Researcher: How does an antibody grip a surface where exposed hydrophobic side chains sit beside a row of charges? That is the problem at this largely helical site on a putative acyl-CoA-binding protein from Neoptera.

The target sequence is: MHVITLKEKFRWAAENVKNLKEKPNEDELLEIYALYKQAEFGDCNNPQPNFLDFIGIAKWLSWNSKKGLPSENAMEEYIKHTEAIVKKYGLKE

The starting Fv is: VH: QVQLVESGGNVVQPGRSLRLSCTASGFTFNSLFSHWVRQAPDKGLEWVAIIFTKGGYIFYADSVKGRFTISRDNSKDTLYLQMNSLRAEDTAVYYCAKSAFDLDQDLGLDVWGQGTTVTVSS VL: DIQMTQSPSTLSASVGDRVTITCRASQSVSNYVAWYQQKPGKAPKLLIYKASTLESGVPSRFSGSGSGTEFTLTISGLQPDDFATYYCQQRYQGNTFGQGTKVEIK

Modelled complex:
């Protein structure tokens, strides 16, 4: 009997987000980006990007906002947000 | 049905101040970046300022640094531009705009307001 | 700062013509260029982003191309609605507009 692990749920959530019928809005995209980075790599240790790199700034600020969040908690939040996104937008196929 | 609406443009003398406002009509103003762009009479577009809606990032064009302040009241979904020490060269139509992005792609300034006119003259 | 130089400044054309507007960046901006159309008394309208991708609702007679430092906007089969001023904008680092190209009736 196999119980689905947190890591397995996290990986499935990441695959589902690639297969949405519609693109999520900017807040949703940035939130799941930040949670994914925190879950996989921990706290952001990168320097702030060039001030004129607006997309990089948004990503960097969002990942930094998760500083101190343990990997397993970030996985749980990522799954929660991606499940809501899948419900809102639907999956292809 | 979805648009940005600027207000606060006026005719003023050099050295005076004005405060511009921008609000959303028909949607929540929740884009990640909000911009001010201006256009002097019979001239091209000039980017003025940007603010990250979630806080922690503001950037200004050199021509307005130290005189203009961009801010946002998230409880009112309102973007502001405080313009101090106005000069004749600040005469322009001022647009608010939003940009969008996909994590790997910049979508440009996809929603603009109608503009508000600021005239600075003796 | 990255400067964007458009040419020509003014272009006279007839309905049905193919017109091409060029924009050059002072340094590479990859494909982070947008194109806007502006009619007198109105706000700019986004036409093209990421150098060549058409914004939703924009007629297919508009196309964009280029990468690095040189970009073009092409209108194939110019229509009366297309007489306007066109701006390029780099969005790679900061936001810088070209000075504009006015497309007028010949």
């Amino acid at each position: 009997m196999h119980v689905i692990t947190l890591k397995e749920k996290f990986r499935w959530a990441a695959e589902n987000v690639k297969n949405l019928k519609e693109k999520p809005n900017e807040d949703e995209l940035l939130e799941i980006y930040a949670l994914y980075k925190q879950a996989e790599f921990g706290d952001c240790n990168n320097p702030q990007p060039n001030f004129l790199d607006f997309i990089g700034i948004a990503k960097w600020l969002s990942w930094n906002s998760k500083k101190g969040l343990p990997s397993e908690n970030a996985m749980e939040e990522y799954i929660k947000h991606t499940e809501a996104i899948v419900k809102k937008y639907g999956l292809k196929e | 049905q979805v648009q940005l609406v600027e207000s606060g443009g006026n005719v003023v003398q050099p050295g005076r101040s004005l405060r511009l406002s921008c609000t959303a009509s028909g949607f929540t103003f929740n884009s990640l970046f909000s911009h001010w762009v201006r256009q002097a009479p019979d001239k091209g577009l000039e980017w003025v300022a940007i603010i990250f809606t979630k806080g922690g990032y503001i950037f200004y064009a050199d021509s307005v640094k130290g005189r203009f302040t961009i801010s946002r009241d998230n409880s009112k979904d309102t973007l502001y531009l405080q313009m101090n020490s106005l000069r004749a060269e600040d005469t322009a139509v001022y647009y608010c705009a939003k940009s969008a992005f996909d994590l790997d792609q910049d979508l440009g300034l996809d929603v603009w307001g109608q503009g508000t006119t600021v005239t600075v003259s003796s | 700062d990255i400067q964007m130089t458009q040419s020509p400044s003014t272009l006279s054309a007839s309905v049905g013509d193919r017109v091409t507007i060029t924009c050059r960046a002072s340094q590479s901006v990859s494909n982070y260029v947008a194109w806007y159309q502006q009619k007198p008394g109105k706000a700019p309208k986004l036409l093209i982003y990421k150098a060549s991708t058409l914004e939703s609702g924009v007629p297919s007679r508009f196309s964009g191309s280029g990468s690095g430092t040189e970009f073009t906007l092409t209108i194939s089969g110019l229509q009366p609605d297309d007489f306007a001023t066109y701006y390029c904008q780099q969005r790679y680092q900061g936001n810088t507009f070209g000075q504009g190209t006015k497309v007028e009736i010949k």

Modeller: It has to cover the greasy groups without stranding the charged ones away from water. Every structure and binding effect here comes from computation, with no experiment behind it. HC and LC mark the antibody's heavy and light chains, each numbered sequentially, and unprefixed residues are the target's. The template is the best design so far.

Researcher: How does HC F101Y/D102V stack up against the starting template?

Modeller: Behind it, in predicted binding. In CDR-H3, HC F101 lies against L30 and I55 and makes a backbone hydrogen bond to E26; tyrosine keeps only I55. Valine gives up the HC D102 salt bridge to K23 and merely grazes L29. Either loss could matter, and neither edit is kept.

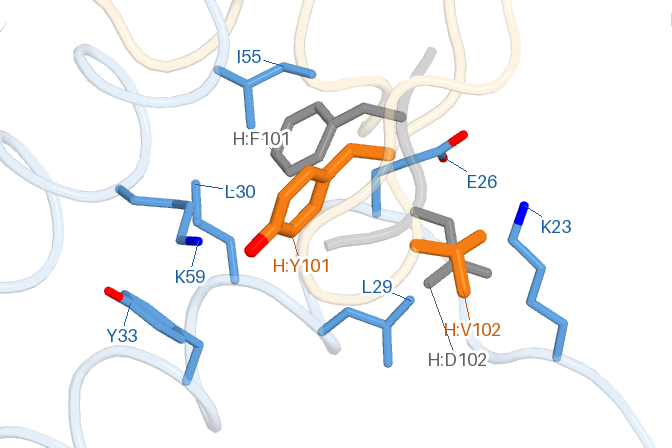
HC F101Y/D102V, with old side chains gray, new ones orange and target residues blue, including K23, E26, L30 and I55. In every panel, a dashed line is a polar contact in that particular model; the discussion ignores those that don't recur across predictions.

Researcher: Tell me whether HC L32Y/F33N/D104G leaves binding better or worse.

Modeller: Far worse, by prediction. In the template's CDR-H1, HC L32 meets E26 and L30 while HC F33 covers F54 and A58; in CDR-H3, HC D104 pairs with K59. The variant cannot be placed reliably on the target, so its contacts, and the cause of the drop, are uncertain.

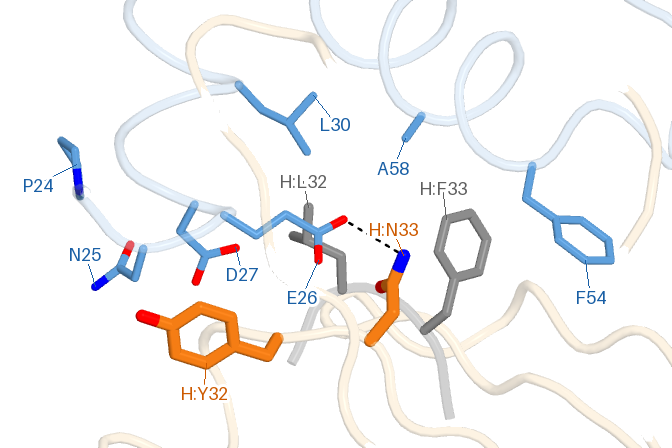
HC L32Y/F33N, shown with target E26, D27, L30, F54 and A58.

Researcher: Should I expect HC F52I to boost binding?

Modeller: Yes, a boost is predicted. This CDR-H2 side chain moves from L30, A58 and L61 to F54 and I57. The smaller, branched isoleucine still offers a hydrophobic surface, and apparently fits that neighbouring patch well in this setting. It enters the template.

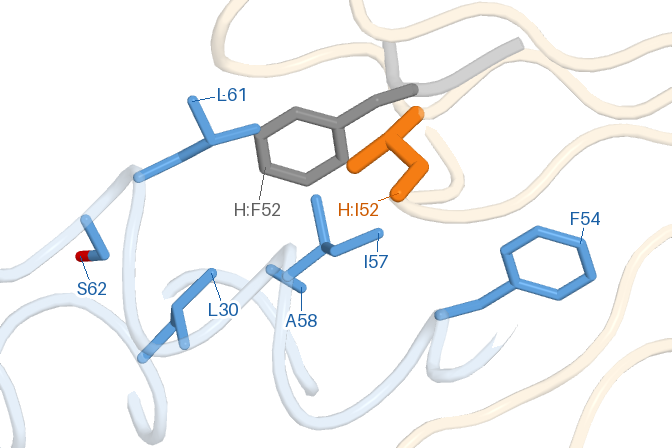
HC F52I among target L30, F54, I57, A58 and L61.

Researcher: HC Y57W: good idea or bad idea for binding?

Modeller: Bad idea; modelled binding drops. HC Y57, in CDR-H2, hydrogen-bonds to the F51 backbone and rests against F54 and I57. Tryptophan keeps I57 but otherwise turns to Q48 and L61, while nearby HC F59 trades L52 for I57. The larger ring seems a poor exchange for tyrosine's hold on the target loop.

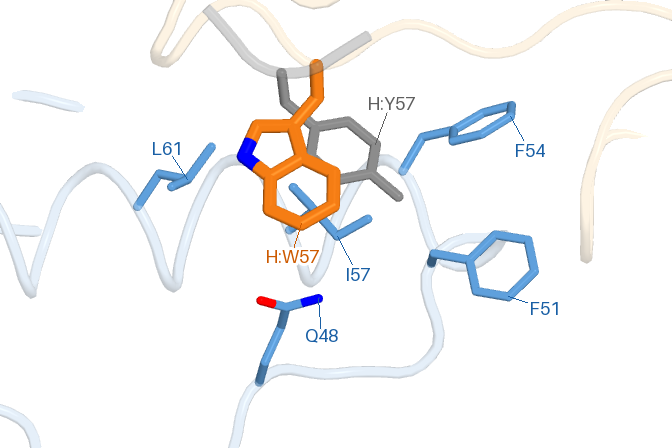
HC Y57W with target Q48, F51, F54, I57 and L61.

Researcher: If HC T53R with LC Q93L/N95H were built, would it beat the template?

Modeller: Most likely, the predictions say. HC T53 has no lasting contact, whereas arginine reaches D27 for a salt bridge. In CDR-L3, LC L93 adds N50 and D53 to the existing L52 contact, and LC H95 settles against F54, which asparagine only brushes. Charge pairing and fuller loop coverage may both help. All three edits carry forward.

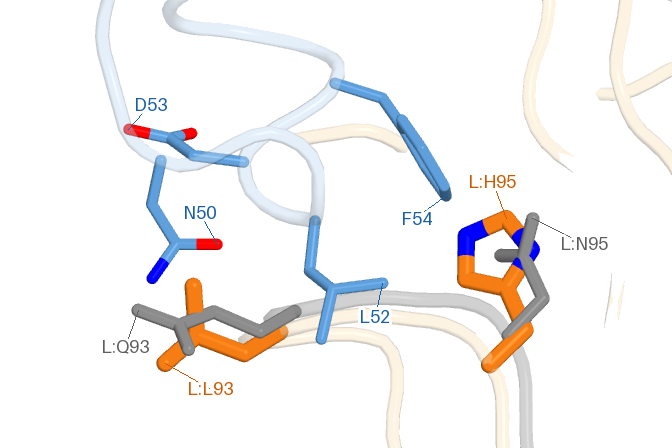
LC Q93L/N95H beside target N50, L52, D53 and F54.

Researcher: How does HC L32P/F33L compare with that template?

Modeller: Ahead of it on computed binding, so both stay. Proline, lacking an amide hydrogen, loses the backbone bond to E26, but touches D27 as well as E26 and L30. HC L33 keeps F54 and I55 and releases A58. Elsewhere, HC K98 gains a salt bridge to E26 and HC F101 a backbone bond to K23, so the benefit may be partly indirect.

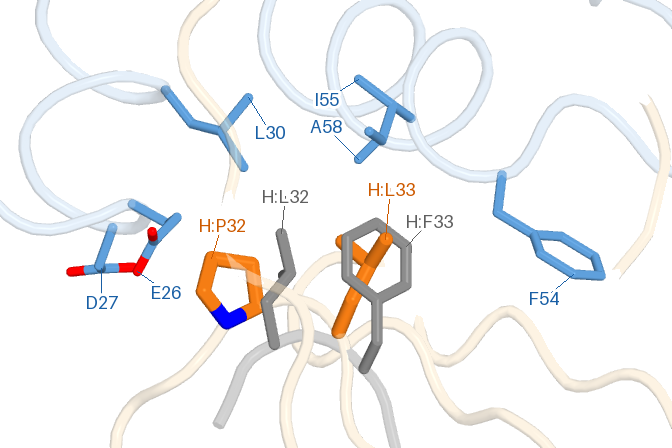
HC L32P/F33L with target E26, D27, L30, F54 and I55.

Researcher: Does HC A100E leave binding better or worse?

Modeller: Worse, as modelled. This CDR-H3 alanine just skims E26, while glutamate forms a salt bridge with K23. That gain doesn't explain the decline. Perhaps placing a carboxylate near acidic E26, and stripping away its water, costs more than the bridge returns.

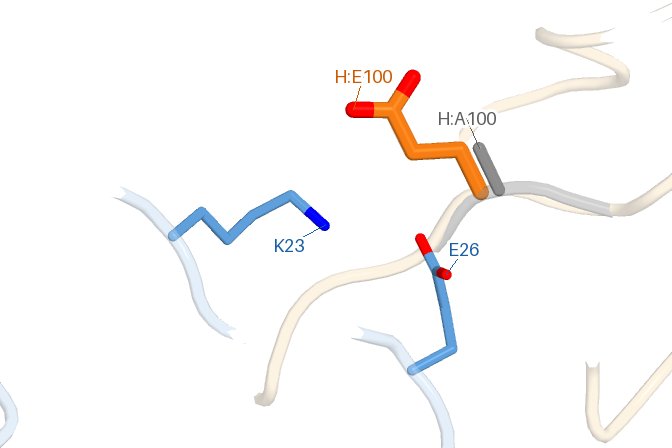
HC A100E near target K23 and E26.

Researcher: Should I expect a boost from HC I52F with LC Y32N/R91T?

Modeller: Yes, predicted binding improves, and all three join the template. The restored HC F52 keeps A58 and trades F54 and I57 for L61. Neither LC position holds the target steadily, before or after. HC N30 now meets D27, HC L33 meets A58 and HC H35 meets F54, though HC K54 leaves S62 and HC F59 leaves F54. Since isoleucine wins as a lone edit in the earlier template, I can't credit phenylalanine; the LC edits may act indirectly.

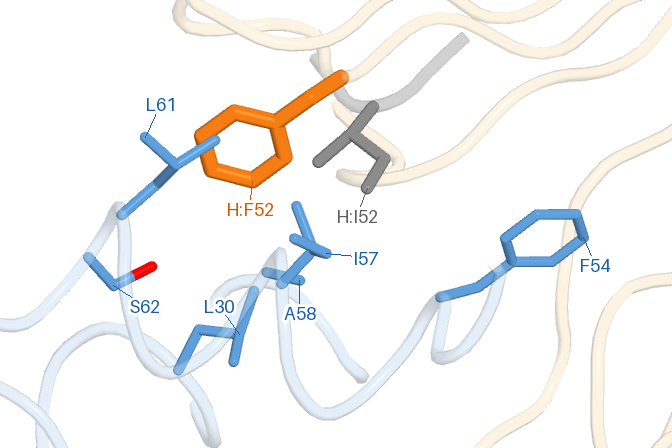
HC I52F among target F54, I57, A58 and L61.

Researcher: HC K54D/D104E: good or bad for binding?

Modeller: Neither, really. Computed binding holds about steady, and the template stays. Aspartate loses the salt bridge that HC K54 makes from CDR-H2 to E31. HC D104 has no stable partner in this template, and glutamate finds none. The E31 bridge looks dispensable, although a new contact between HC F52 and L30 may compensate.

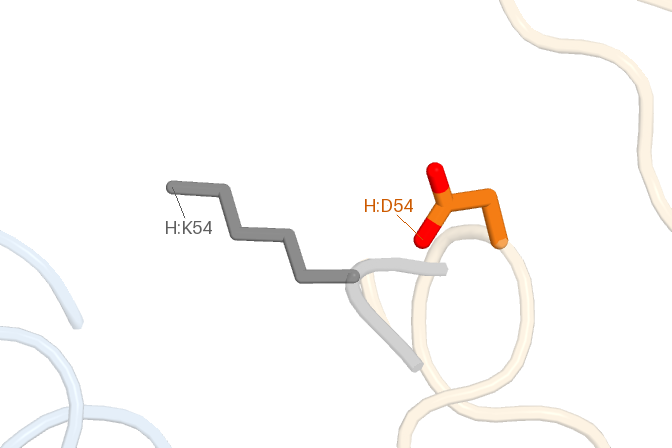
HC K54D, with the old binder overlaid on the new pose and no target residue near enough to draw.

Researcher: Suppose HC K54R/Y57L with LC H95L were made. Would it beat the template?

Modeller: Probably not; it is predicted to fall far short. Arginine keeps the E31 bridge and bonds to S62, but approaches positively charged K66. HC L57 touches only L61, abandoning the F51 hydrogen bond and the packing against F51, F54 and I57. LC L95 still meets F54, but HC L33 and HC H35 lose it. Losing tyrosine again is a plausible cause, though not an isolated one.

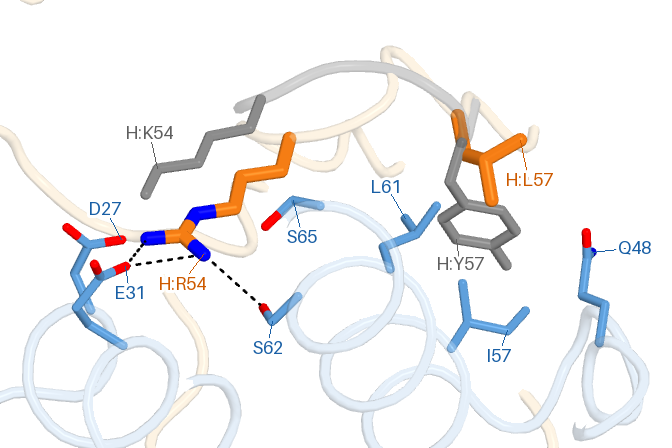
HC K54R/Y57L with target E31, I57, L61 and S62.

Researcher: Where does HC R53S/K54S with LC H95N stand against the template?

Modeller: Far behind in predicted binding. The serines lose the E31 bridge and what is by now only a faint contact between HC R53 and D27. LC N95 scarcely reaches F54, which HC H35 also releases. Because losing the E31 bridge is tolerated in another variant, I suspect the thinner cover on F54, possibly with the removal of both positive charges facing an acidic helix.

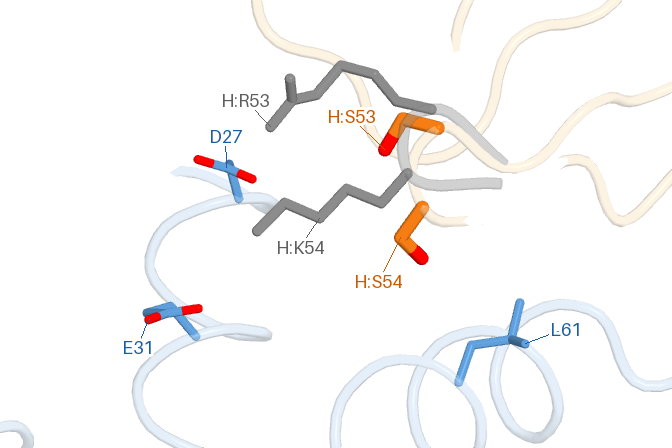
HC R53S/K54S with target D27, E31 and L61.

Researcher: Tell me whether binding is better or worse with HC K98F/F101L/L103T.

Modeller: Much worse, by prediction. HC F98 cannot replace lysine's salt bridge to E26. HC L101 loses L30, and its backbone bond moves from E26 to K23. HC L103 normally nestles against L29 and Y33 with a backbone bond to K59; the shorter, polar threonine keeps none of that. The whole pose also shifts, so blame is hard to divide.

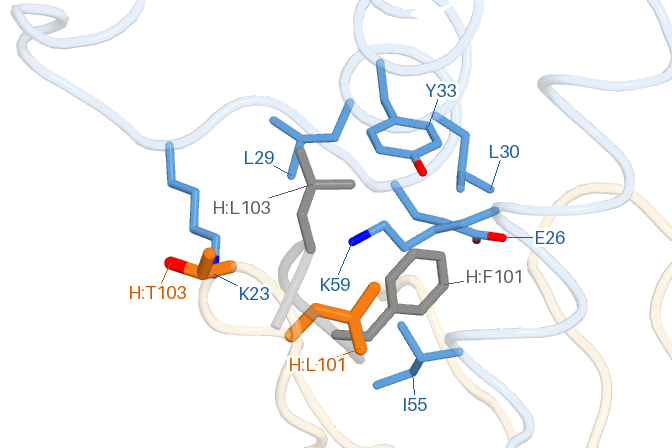
HC F101L/L103T with target E26, L29, L30, Y33 and K59.

Researcher: Should HC F101I/L103Y with LC G94N strengthen binding?

Modeller: No, expect a steep decline. HC I101 makes backbone bonds to K23 and E26 but misses L30. HC Y103 retains L29 while losing Y33 and K59, perhaps because its ring is too bulky. LC N94 preserves glycine's backbone bond to L52 and adds packing against L52 and F54. The added contacts apparently cannot offset the CDR-H3 losses.

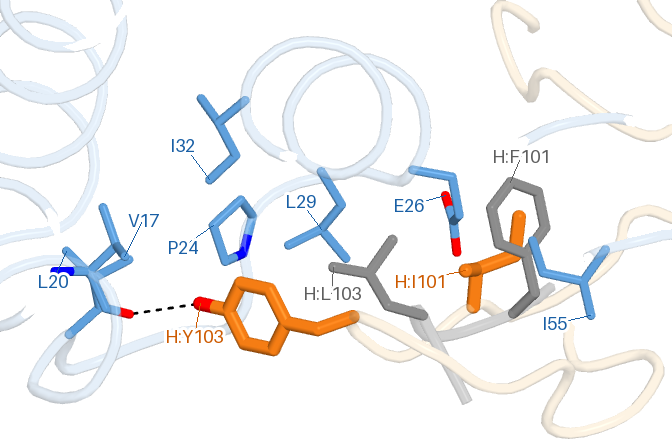
HC F101I/L103Y with target P24, E26, L29 and I55.

Researcher: HC L33Y with LC G94L: good idea or bad?

Modeller: Bad; predicted affinity falls sharply. Tyrosine keeps leucine's contacts with F54 and A58 and hydrogen-bonds to both backbones. LC L94 leans on L52 and F54 but loses the backbone-to-backbone bond with L52, while HC N30 lets go of D27 and HC H35 of F54. Enlarging two residues around F54 may crowd it, though neither edit is tested alone.

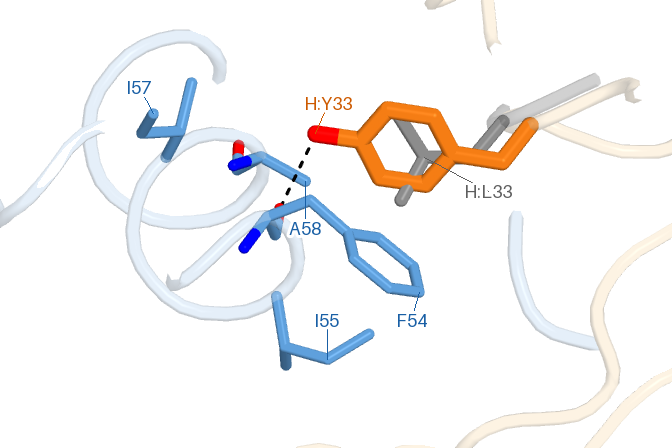
HC L33Y beside target F54, I55, I57 and A58.

Researcher: If built, would HC R53F/A100G/Q105S outbind the template?

Modeller: Probably not; computed binding is far weaker. HC F53 leaves the edge of D27 for L61 and S62. HC G100 and HC S105, like their predecessors, hardly reach E26 and I55, respectively. Despite new packing elsewhere, HC P32 loses E26 and D27, and HC N30 loses D27. My inference is that the grip on the acidic helix loosens.

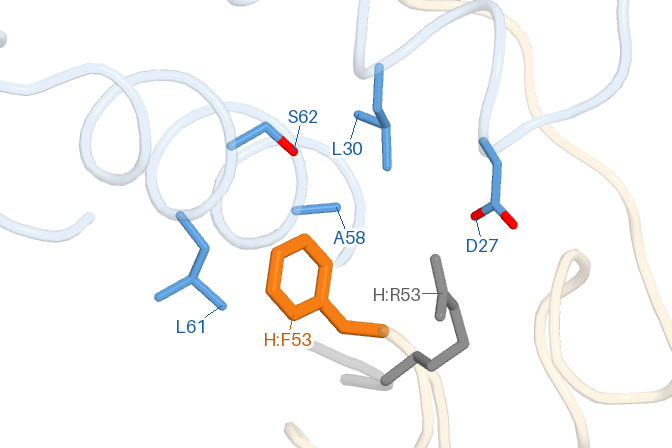
HC R53F with target D27, L30, L61 and S62.

Researcher: How does HC F101L alone stack up?

Modeller: Behind the template in modelled binding. Leucine keeps touching E26 and I55 but loses L30, and the backbone bond switches from E26 to K23. HC D106 also loses I55. Tyrosine, isoleucine and leucine all miss L30 here, which suggests that phenylalanine's plain ring is suited to spanning L30 and I55.

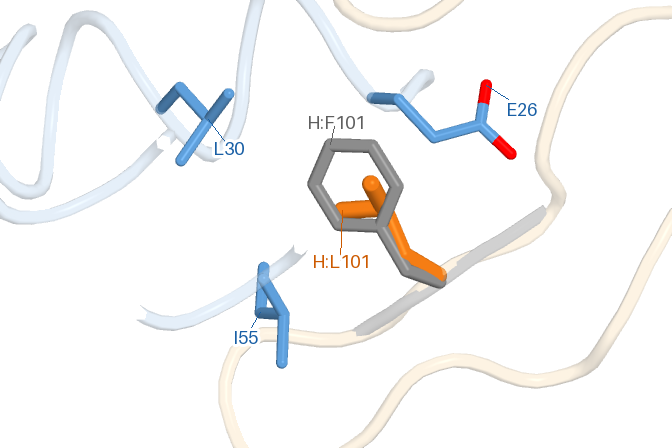
HC F101L with target E26, L30 and I55.

Researcher: Which design comes out best overall?

Modeller: The one carrying HC L32P/F33L/T53R and LC Y32N/R91T/Q93L/N95H, with HC F52 back as it began. It is predicted to bind far better than the start, and its interface is modelled with confidence.

Its sequence is: VH: QVQLVESGGNVVQPGRSLRLSCTASGFTFNSPLSHWVRQAPDKGLEWVAIIFRKGGYIFYADSVKGRFTISRDNSKDTLYLQMNSLRAEDTAVYYCAKSAFDLDQDLGLDVWGQGTTVTVSS VL: DIQMTQSPSTLSASVGDRVTITCRASQSVSNNVAWYQQKPGKAPKLLIYKASTLESGVPSRFSGSGSGTEFTLTISGLQPDDFATYYCQQTYLGHTFGQGTKVEIK

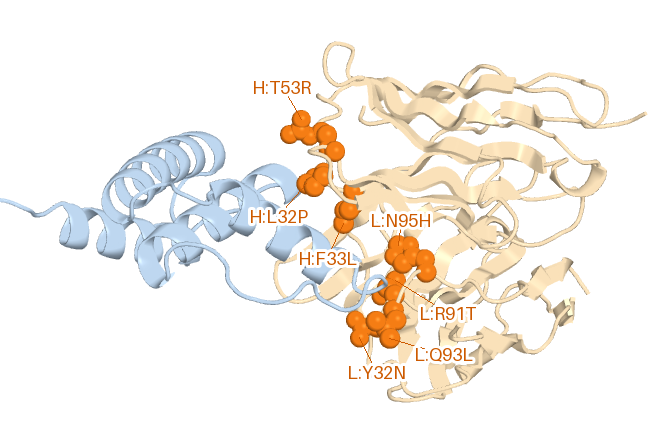
The whole final complex, with the target pale blue, the binder pale orange and side chains that differ from the start as orange spheres.

Researcher: So what does this target want from a binder?

Modeller: The predictions favor a close-fitting collar of hydrophobic and aromatic side chains around F54, supplied by HC L33, HC H35, HC W47, HC I50, HC Y57 and LC H95. On the adjoining loop, they favor leucine packing at LC 93 and hydrogen bonds to the target backbone from HC Y57 and LC G94. HC 52 accepts phenylalanine or isoleucine, depending on context.

Along the acidic helix, they favor phenylalanine at HC 101 and, on the evidence of combined edits, proline at HC 32, leucine at HC 103 and positive side chains at HC 53 and HC 98, facing D27 and E26.

They argue against replacing HC Y57 or HC F101, putting glutamate at HC 100, or enlarging HC 33 and LC 94 together. An extra salt bridge or hydrogen bond is no guarantee of better predicted binding; the favored designs pair charges while keeping F54, L30 and I55 covered.